Scientist: The target is a bacterial DUF4926 domain-containing protein, with this sequence: MMCELDRVVLVRDLPEHGLEAGDVGTVVHVYGEGEGYEVEFVGGEGETVAVITLGPEDIRPMRF

The starting binder is an antibody Fv: VH: QVQLVQSGAEVKKPGASVKVSCKASGYTFSLYATHWVRQAPGQGLEWMGYIDLRRDKLKYNEKFRGKATMTSDTSASTAYMELSSLRSDDTAVYYCARYNIVPDAMDYWGQGTTVTVSS VL: DIVMTQSPSTLSASVGDRVTITCKASQDIDDLLAWYQQKPGKAPKLLISDADTLQSGVPSRFSGSGSGTEFTLTISSLQPDDFATYFCQQSEGLPLTFGQGTKLEIK

Here is the predicted structure of the unmutated complex.
């Protein structure tokens, strides 16, 4: 289970948002007991590119 | 085509320093971590650390903390590793590699830089 | 540190043979294992990532399997180009660690 403020990595492409597998985001909210996550992705200047609701199958913890 | 080209072989005396360069081409350098791996003569591979400017990460294997200093120059698409206070057991081939996330691996490697430390 | 142990250390085989190299992790690394091929005087070359994902351009006679602590690299029909040293490497945690290598030699 991932927690708020955890860094996470997409495990599949999300072309509708211009994101691809390997893109890194930050969990900003956890739904239930890890049934869903609100994940923020930022651009090179720190601007929010997307905030997306993702399931546990869509992301994994960033380990290093 | 993805390519990493390293600086040439070096022969150094004990106590000297050496700075190895790793020039990247064929990809956006700032979006990938660059890892460093050494291989002593006739030995296996040993991870030294990585630098990842996109994620503001710089990590060293504790064995090489204080020995190795990793930097990069984004405008030149070049990673550097400096080895200080060289000893004969620092003799090895030093590789840089691009690290890919998902799937996790060092997917492209430089050709290696041989550093020989002898009296 | 996560210790990666390969077996065998040396393997003698003939062109056309099926060979299997094993890599064991000292703790659960899920599927976070890569296999590299290295020829003398050359840099390692990625073959397989995440235990079983074949790198683009790698011949299909190479395959990987395993999860948790035990992993295998299989070459289904050896070719002359396959005589080299093979390394596994875990990506579960830092420091990243490699197996000691398996040298595949011509019989």
């Amino acid at each position: 289970m991932m927690c708020e403020l955890d860094r996470v990595v997409l495990v599949r492409d999300l072309p509708e948002h211009g994101l691809e597998a390997g893109d890194v985001g930050t969990v900003v909210h956890v739904y239930g007991e890890g049934e869903g996550y609100e994940v923020e992705f930022v651009g090179g200047e720190g601007e929010t590119v997307a905030v997306i609701t993702l399931g546990p199958e869509d992301i994994r913890p960033m380990r290093f | 085509q993805v390519q990493l080209v390293q600086s040439g072989a070096e022969v150094k005396k004990p106590g000297a320093s050496v700075k190895v360069s790793c020039k990247a081409s064929g990809y956006t350098f700032s979006l990938y971590a660059t890892h460093w791996v050494r291989q002593a003569p006739g030995q296996g591979l040993e991870w030294m650390g990585y630098i990842d400017l996109r994620r503001d990460k710089l990590k060293y294997n504790e064995k090489f903390r204080g020995k190795a200093t990793m930097t990069s120059d984004t405008s030149a698409s070049t990673a550097y590793m400096e080895l200080s206070s060289l000893r004969s057991d620092d003799t090895a081939v030093y590789y840089c590699a691009r690290y890919n996330i998902v799937p996790d691996a060092m997917d492209y490697w430089g050709q290696g830089t041989t550093v020989t430390v002898s009296s | 540190d996560i210790v990666m142990t390969q077996s065998p250390s040396t393997l003698s085989a003939s062109v056309g043979d099926r060979v299997t190299i094993t890599c064991k992790a000292s703790q659960d690394i899920d599927d976070l294992l890569a296999w590299y091929q290295q020829k003398p005087g050359k840099a390692p070359k990625l073959l397989i990532s995440d235990a079983d994902t074949l790198q683009s351009g790698v011949p299909s006679r190479f395959s990987g399997s395993g999860s948790g602590t035990e992993f295998t690299l299989t070459i289904s029909s050896l070719q002359p180009d396959d005589f080299a040293t093979y390394f596994c490497q875990q990506s579960e945690g830092l420091p990243l660690t490699f197996g000691q290598g398996t040298k595949l030699e011509i019989k």

How does it sit on the target?

Colleague: The structures and binding effects here all come from computation, and none has been checked by experiment. Residues are numbered sequentially along each chain, rather than by an antibody scheme.

The Fv gathers around the target's C-terminal end. VH Tyr50 and Tyr99 and VL Leu94 and Leu96 surround target Phe64. VH Asp104 forms salt bridges with target Arg60 and Arg63, and the latter also lies against VL Leu32 and hydrogen-bonds to the backbone of VL Ser91 and Glu92. VH Arg55, Ile101 and Val102 cover a largely nonpolar patch that includes target Val9, Val11, Val24 and Met62, while VH Arg54 pairs with target Asp23.

Scientist: What does VH I101Q, in CDR-H3, do?

Colleague: It is predicted to improve binding and becomes the baseline. Glutamine keeps isoleucine's contact with target Val9, reaches Met62 and adds a backbone hydrogen bond to Arg60. Elsewhere, VH Arg55 gains target Arg7, while VH Arg54 loses its salt bridge and VH Val102 leaves target Val11. The gains may outweigh the losses in this setting.

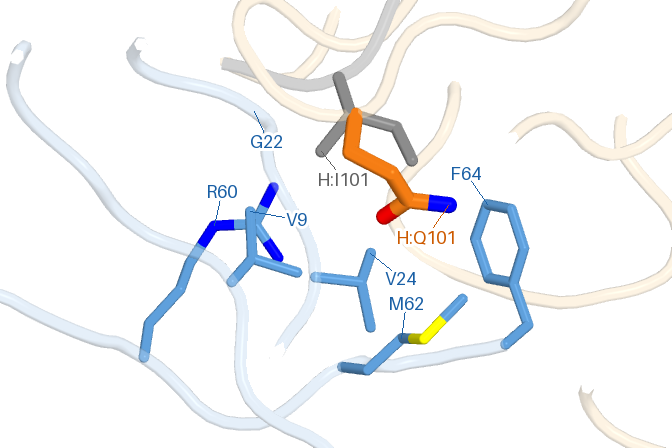
VH I101Q near target Val9, Arg60 and Met62, with the old side chain gray, the new one orange and target residues blue. In every panel, a dashed line is a polar contact in that particular model; the text counts only contacts that most of the models share.

Scientist: And VL L94M, in CDR-L3?

Colleague: Predicted affinity decreases, so leucine stays. It rests against target Phe64, and its branched shape may fit that ring better than a flexible methionine. The variant cannot be placed reliably, so its contacts are unknown.

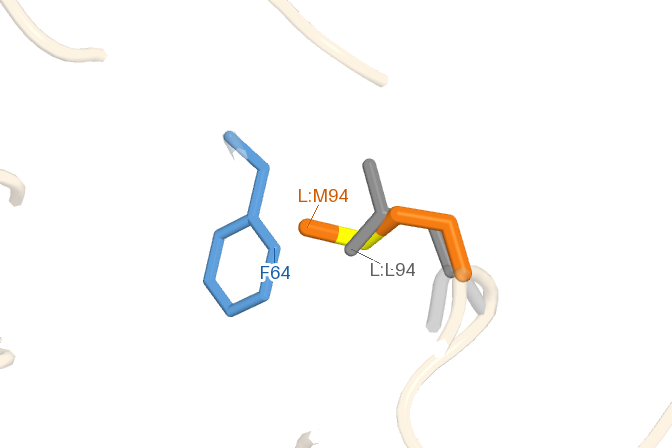
VL L94M beside target Phe64, with the variant laid onto the baseline's pose.

Scientist: How does VH R54K, in CDR-H2, compare?

Colleague: It is superior by the score and is carried forward. In the baseline, arginine hydrogen-bonds to the backbone of target Gly43. Lysine keeps the positive charge but only brushes target Arg7 and the stretch from Val42 to Gly46. These contacts don't explain the gain.

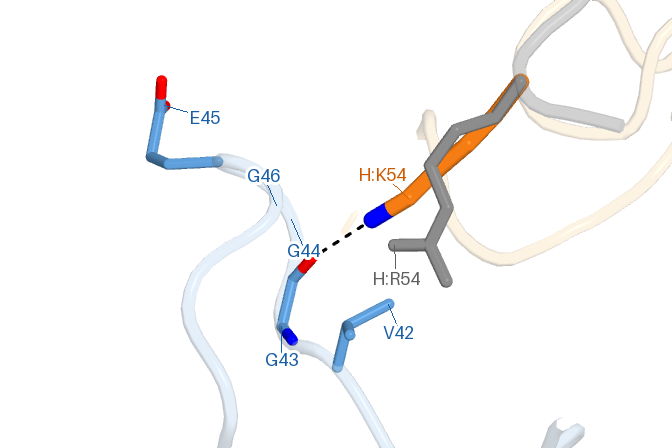
VH R54K alongside the target stretch from Val42 to Gly46.

Scientist: What about VH L31H, in CDR-H1?

Colleague: That is predicted to weaken binding and is not kept. Leucine lies against target Gly44, whereas histidine finds no consistent contact, and neighboring VH Ser30 loses its hydrogen bond to that glycine's backbone. The more polar ring may settle less readily there.

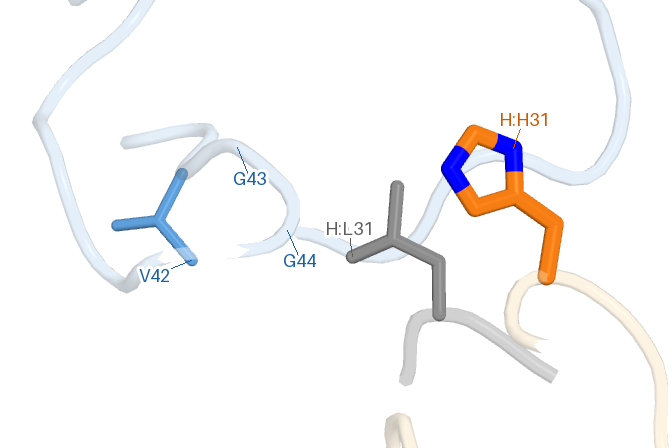
VH L31H near target Val42, Gly43 and Gly44.

Scientist: What happens with VL L96I, in CDR-L3?

Colleague: It is predicted to be roughly neutral, and the baseline stands. Either isomer contacts target Phe64, suggesting that this position tolerates a change in branching when size and hydrophobicity are preserved.

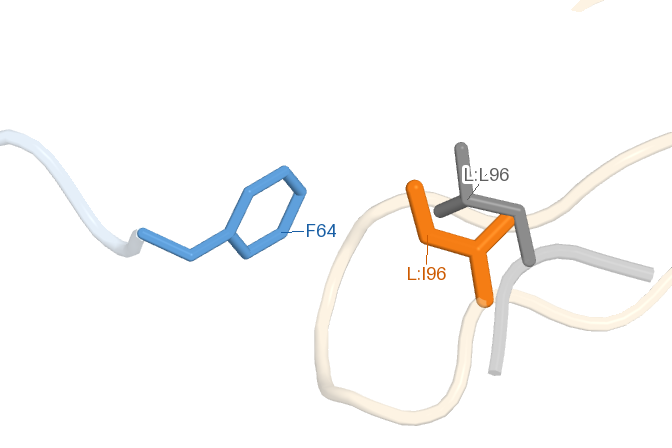
VL L96I next to target Phe64.

Scientist: Suppose VH Y50R in CDR-H2 is combined with VH Y99T in CDR-H3?

Colleague: The pair is predicted to impair binding severely, so both tyrosines remain. Their rings flank target Phe64, and a charged chain and a short polar one would probably enclose it poorly. The variant has no dependable pose, however, and the two effects can't be separated.

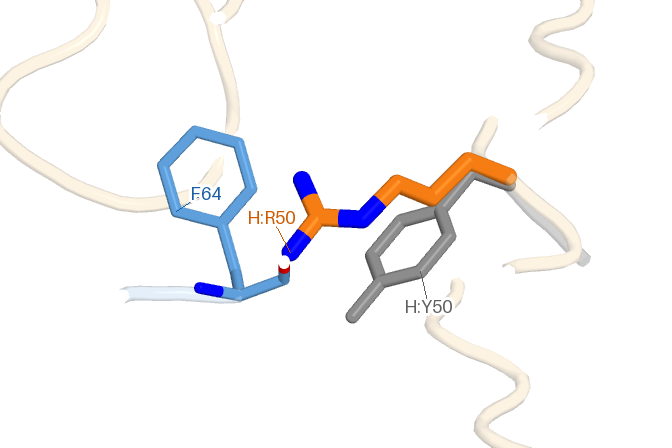
VH Y50R by target Phe64, with the variant superimposed on the baseline's pose.

Scientist: How does VH T28I, in CDR-H1, fare?

Colleague: Predicted affinity decreases sharply, and threonine is retained. It only grazes target Gly44, while isoleucine presses against Gly43 and Gly44. VH Val102 also gains target Val9, but VH Leu31 loses its contact with target Gly44. The extra bulk may displace the loop, though the contacts hardly account for so large a drop.

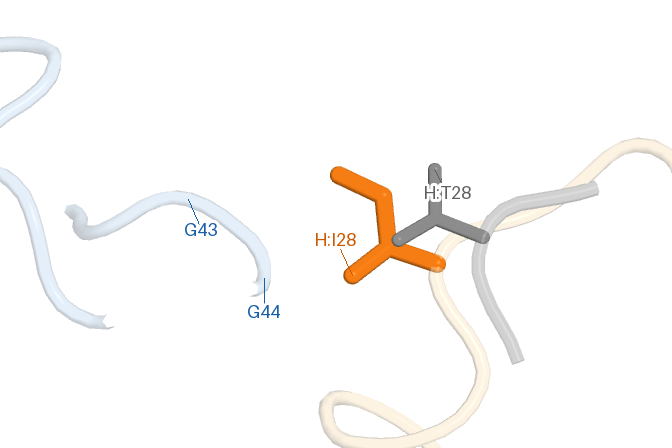
VH T28I beside target Gly43 and Gly44.

Scientist: And VH Y50T in CDR-H2 together with VL S91M in CDR-L3?

Colleague: That variant is far inferior by the score, and neither substitution is kept. In the baseline, VH Tyr50 meets target Phe64, and the VL Ser91 backbone hydrogen-bonds to target Arg63. Threonine removes a ring, and methionine might crowd the site. Either could be responsible, and the modeled placement is too uncertain to show what happens.

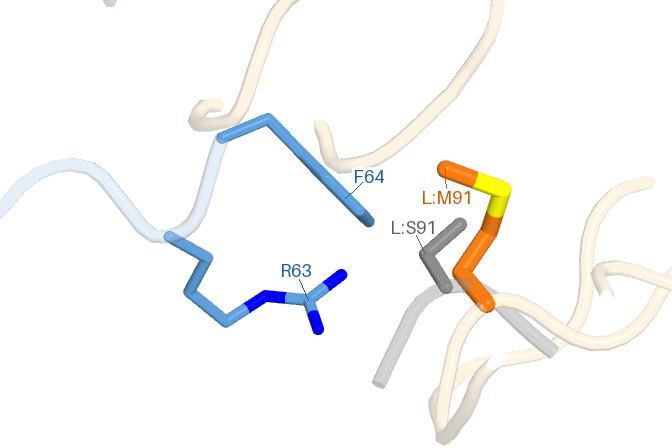
VL S91M with target Arg63 and Phe64.

Scientist: What does VH Y99W, in CDR-H3, do by itself?

Colleague: It is predicted to be strongly deleterious, so tyrosine stays against target Phe64. No reliable binding arrangement emerges with tryptophan. Being aromatic is apparently insufficient here, and tyrosine's smaller size or its hydroxyl may matter.

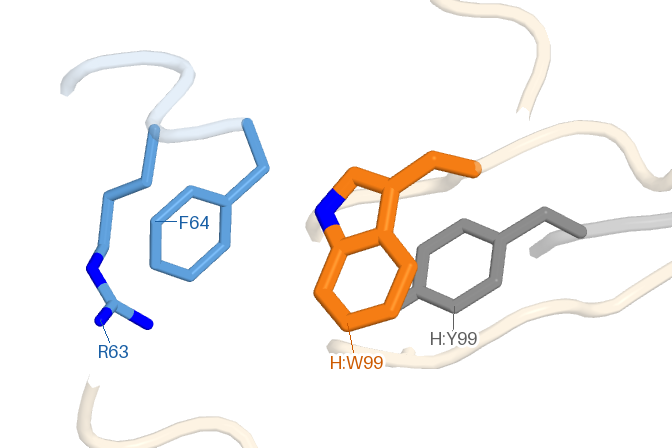
VH Y99W near target Arg63 and Phe64.

Scientist: In the same loop, what about VH D104N?

Colleague: It is predicted to impair binding, leaving the baseline unchanged. Aspartate forms salt bridges with target Arg60 and Arg63, while the similarly sized but uncharged asparagine scarcely meets either. VH Gln101 and VL Glu92 gain hydrogen bonds with target Arg63, and VH Val102 reaches target Val9, but these apparently don't replace the charge pairing.

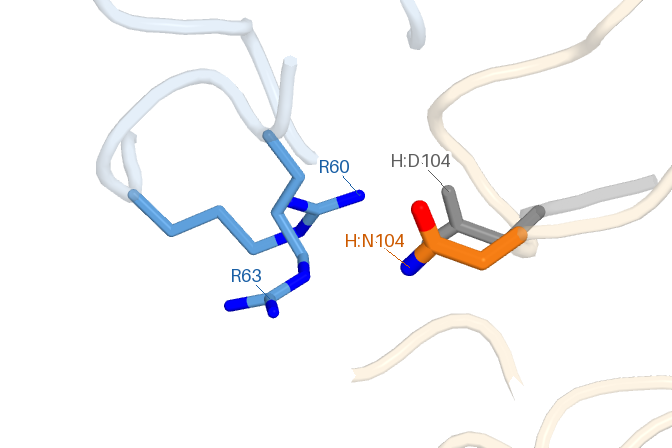
VH D104N with target Arg60 and Arg63.

Scientist: What is the effect of VL L32A, in CDR-L1?

Colleague: Predicted affinity decreases, so leucine is kept. Alanine still contacts target Arg63, which gains salt bridges with VL Asp30, Asp31 and Glu92 but loses its hydrogen bond to the VL Ser91 backbone. Leucine's larger surface may support the arginine in a way that added salt bridges can't make up for.

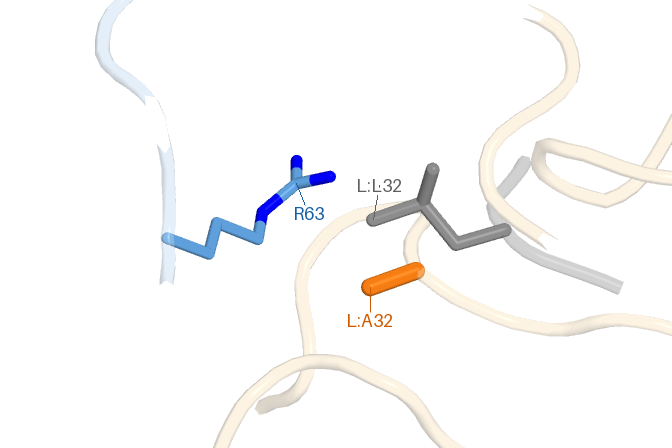
VL L32A beside target Arg63.

Scientist: And VL L32T, at that same position?

Colleague: It is predicted to weaken binding greatly and is set aside. Threonine also lies against target Arg63, and the VL Ser91 hydrogen bond again disappears, although VH Val102 gains target Val9. Both results suggest a need for leucine's nonpolar bulk. The contacts don't show why threonine costs more than alanine.

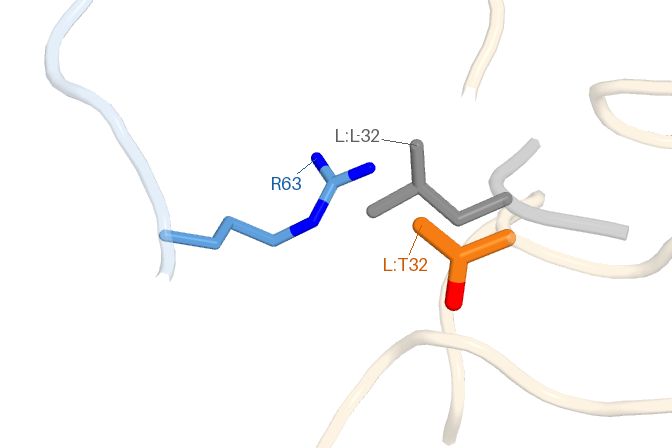
VL L32T beside target Arg63.

Scientist: How about VH Q101I with VH P103I, both in CDR-H3?

Colleague: Predicted affinity increases substantially, making this the baseline. Position 101 returns to isoleucine, keeping target Val9 but giving up Gly22, Met62 and the backbone hydrogen bond to Arg60. VH Pro103 has no persistent contact, and its replacement only skims target Arg60.

Other loops shift their contacts too. VH Tyr50 and Arg55 gain hydrogen bonds to the backbones of target Phe64 and Gly22, respectively, and VH Lys54 forms a salt bridge with target Asp23. VH Ser30 and Leu31 release target Gly44, and VH Arg55 leaves target Arg7. Replacing a rigid proline may let the Fv settle differently, which could explain why glutamine is no longer needed, but no variant isolates P103I.

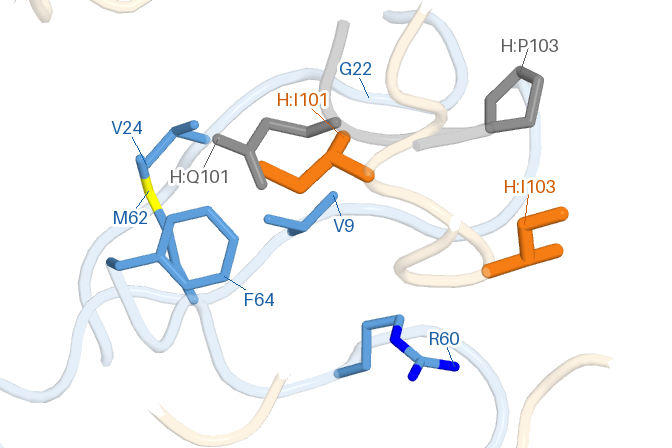
VH Q101I and P103I near target Val9, Gly22, Arg60 and Met62.

Scientist: What comes of VL D50K in CDR-L2 plus VL E92T in CDR-L3?

Colleague: The combination is inferior by the score and is dropped. In this baseline, VL Asp50 pairs with target Arg60, and VL Glu92 with target Arg63. Lysine makes no lasting contact, and threonine only brushes target Arg63 and Phe64. The VL Asp30 salt bridge to target Arg63 also goes, though VH Asp104 gains one. The backbone hydrogen bond to target Arg60 passes from VH Val102 to Ile101, and VH Lys57 reaches target Met62. Losing negative charge near the arginines is a plausible cause, with each substitution's share unknown.

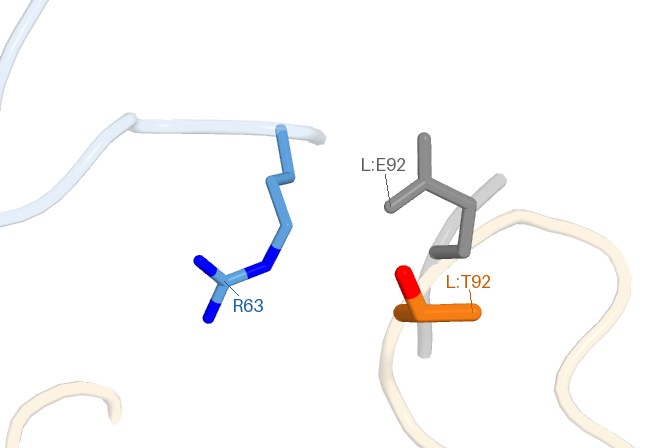
VL E92T next to target Arg63.

Scientist: Back in CDR-H3, how does VH D104T compare?

Colleague: It is predicted to be deleterious, so aspartate remains. The salt bridge with target Arg60 gives way to a glancing contact. As with asparagine, a neutral polar group seems a poor replacement for the carboxylate.

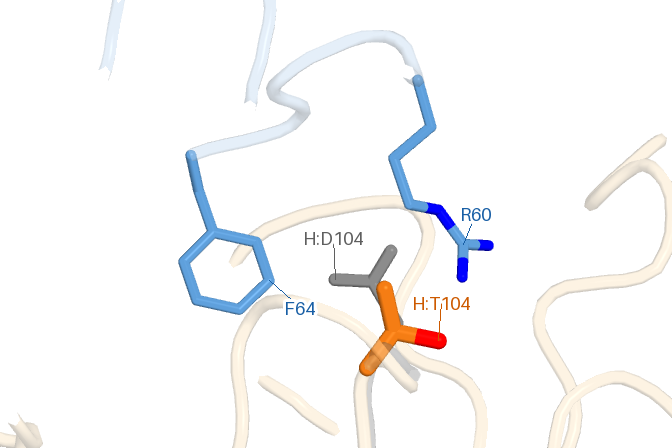
VH D104T near target Arg60 and Phe64.

Scientist: And VL D50N, in CDR-L2?

Colleague: That is predicted to weaken binding severely and is not adopted. Aspartate's salt bridge with target Arg60 dwindles to a faint touch, and VL Asp30 loses its bridge to target Arg63. Since asparagine nearly preserves the shape, charge probably matters here. The contacts don't explain why this costs more than the pair containing D50K.

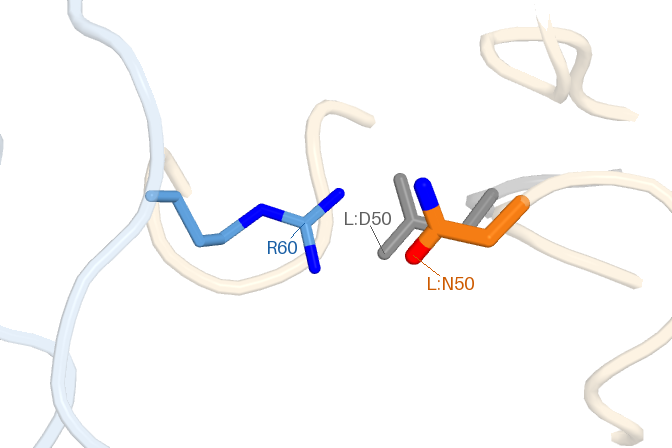
VL D50N beside target Arg60.

Scientist: Which design ranks highest overall?

Colleague: The one carrying VH R54K and P103I, with VH position 101 back at its starting isoleucine. Its predicted binding is far better than the start's, and its interface is modeled with confidence.

Its sequence is: VH: QVQLVQSGAEVKKPGASVKVSCKASGYTFSLYATHWVRQAPGQGLEWMGYIDLKRDKLKYNEKFRGKATMTSDTSASTAYMELSSLRSDDTAVYYCARYNIVIDAMDYWGQGTTVTVSS VL: DIVMTQSPSTLSASVGDRVTITCKASQDIDDLLAWYQQKPGKAPKLLISDADTLQSGVPSRFSGSGSGTEFTLTISSLQPDDFATYFCQQSEGLPLTFGQGTKLEIK

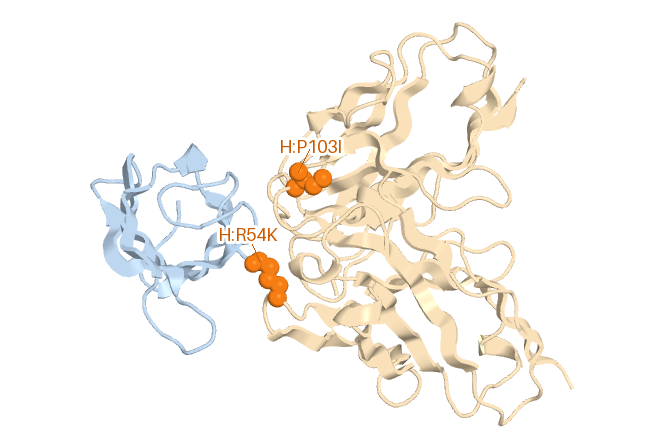
The whole final complex, with the target pale blue, the binder pale orange and the side chains that differ from the start as orange spheres.

Scientist: So what does this target want from a binder?

Colleague: The predictions favor a fitted hydrophobic enclosure for target Phe64, with tyrosines at VH 50 and 99, leucine at VL 94, and leucine or isoleucine at VL 96. They also favor acidic partners for the target's arginines. The evidence is clearest for VH Asp104 and VL Asp50 at target Arg60, while VL Asp30 and Glu92 pair with target Arg63 and VL Leu32 supports it.

On the neighboring surface, the preferred design places nonpolar VH Ile101 and Val102 against target Val9, Val11 and Ala21, VH Arg55 along target Val24 and Met62, and VH Lys54 opposite target Asp23. Isoleucine at VH 103 is favored, at least in company with Ile101.

The predictions argue against neutralizing those acids, shrinking VL Leu32, enlarging VH Tyr99, or introducing VH Ile28 or His31. Extra contacts alone are a poor guide, since several variants add them and still lose predicted affinity.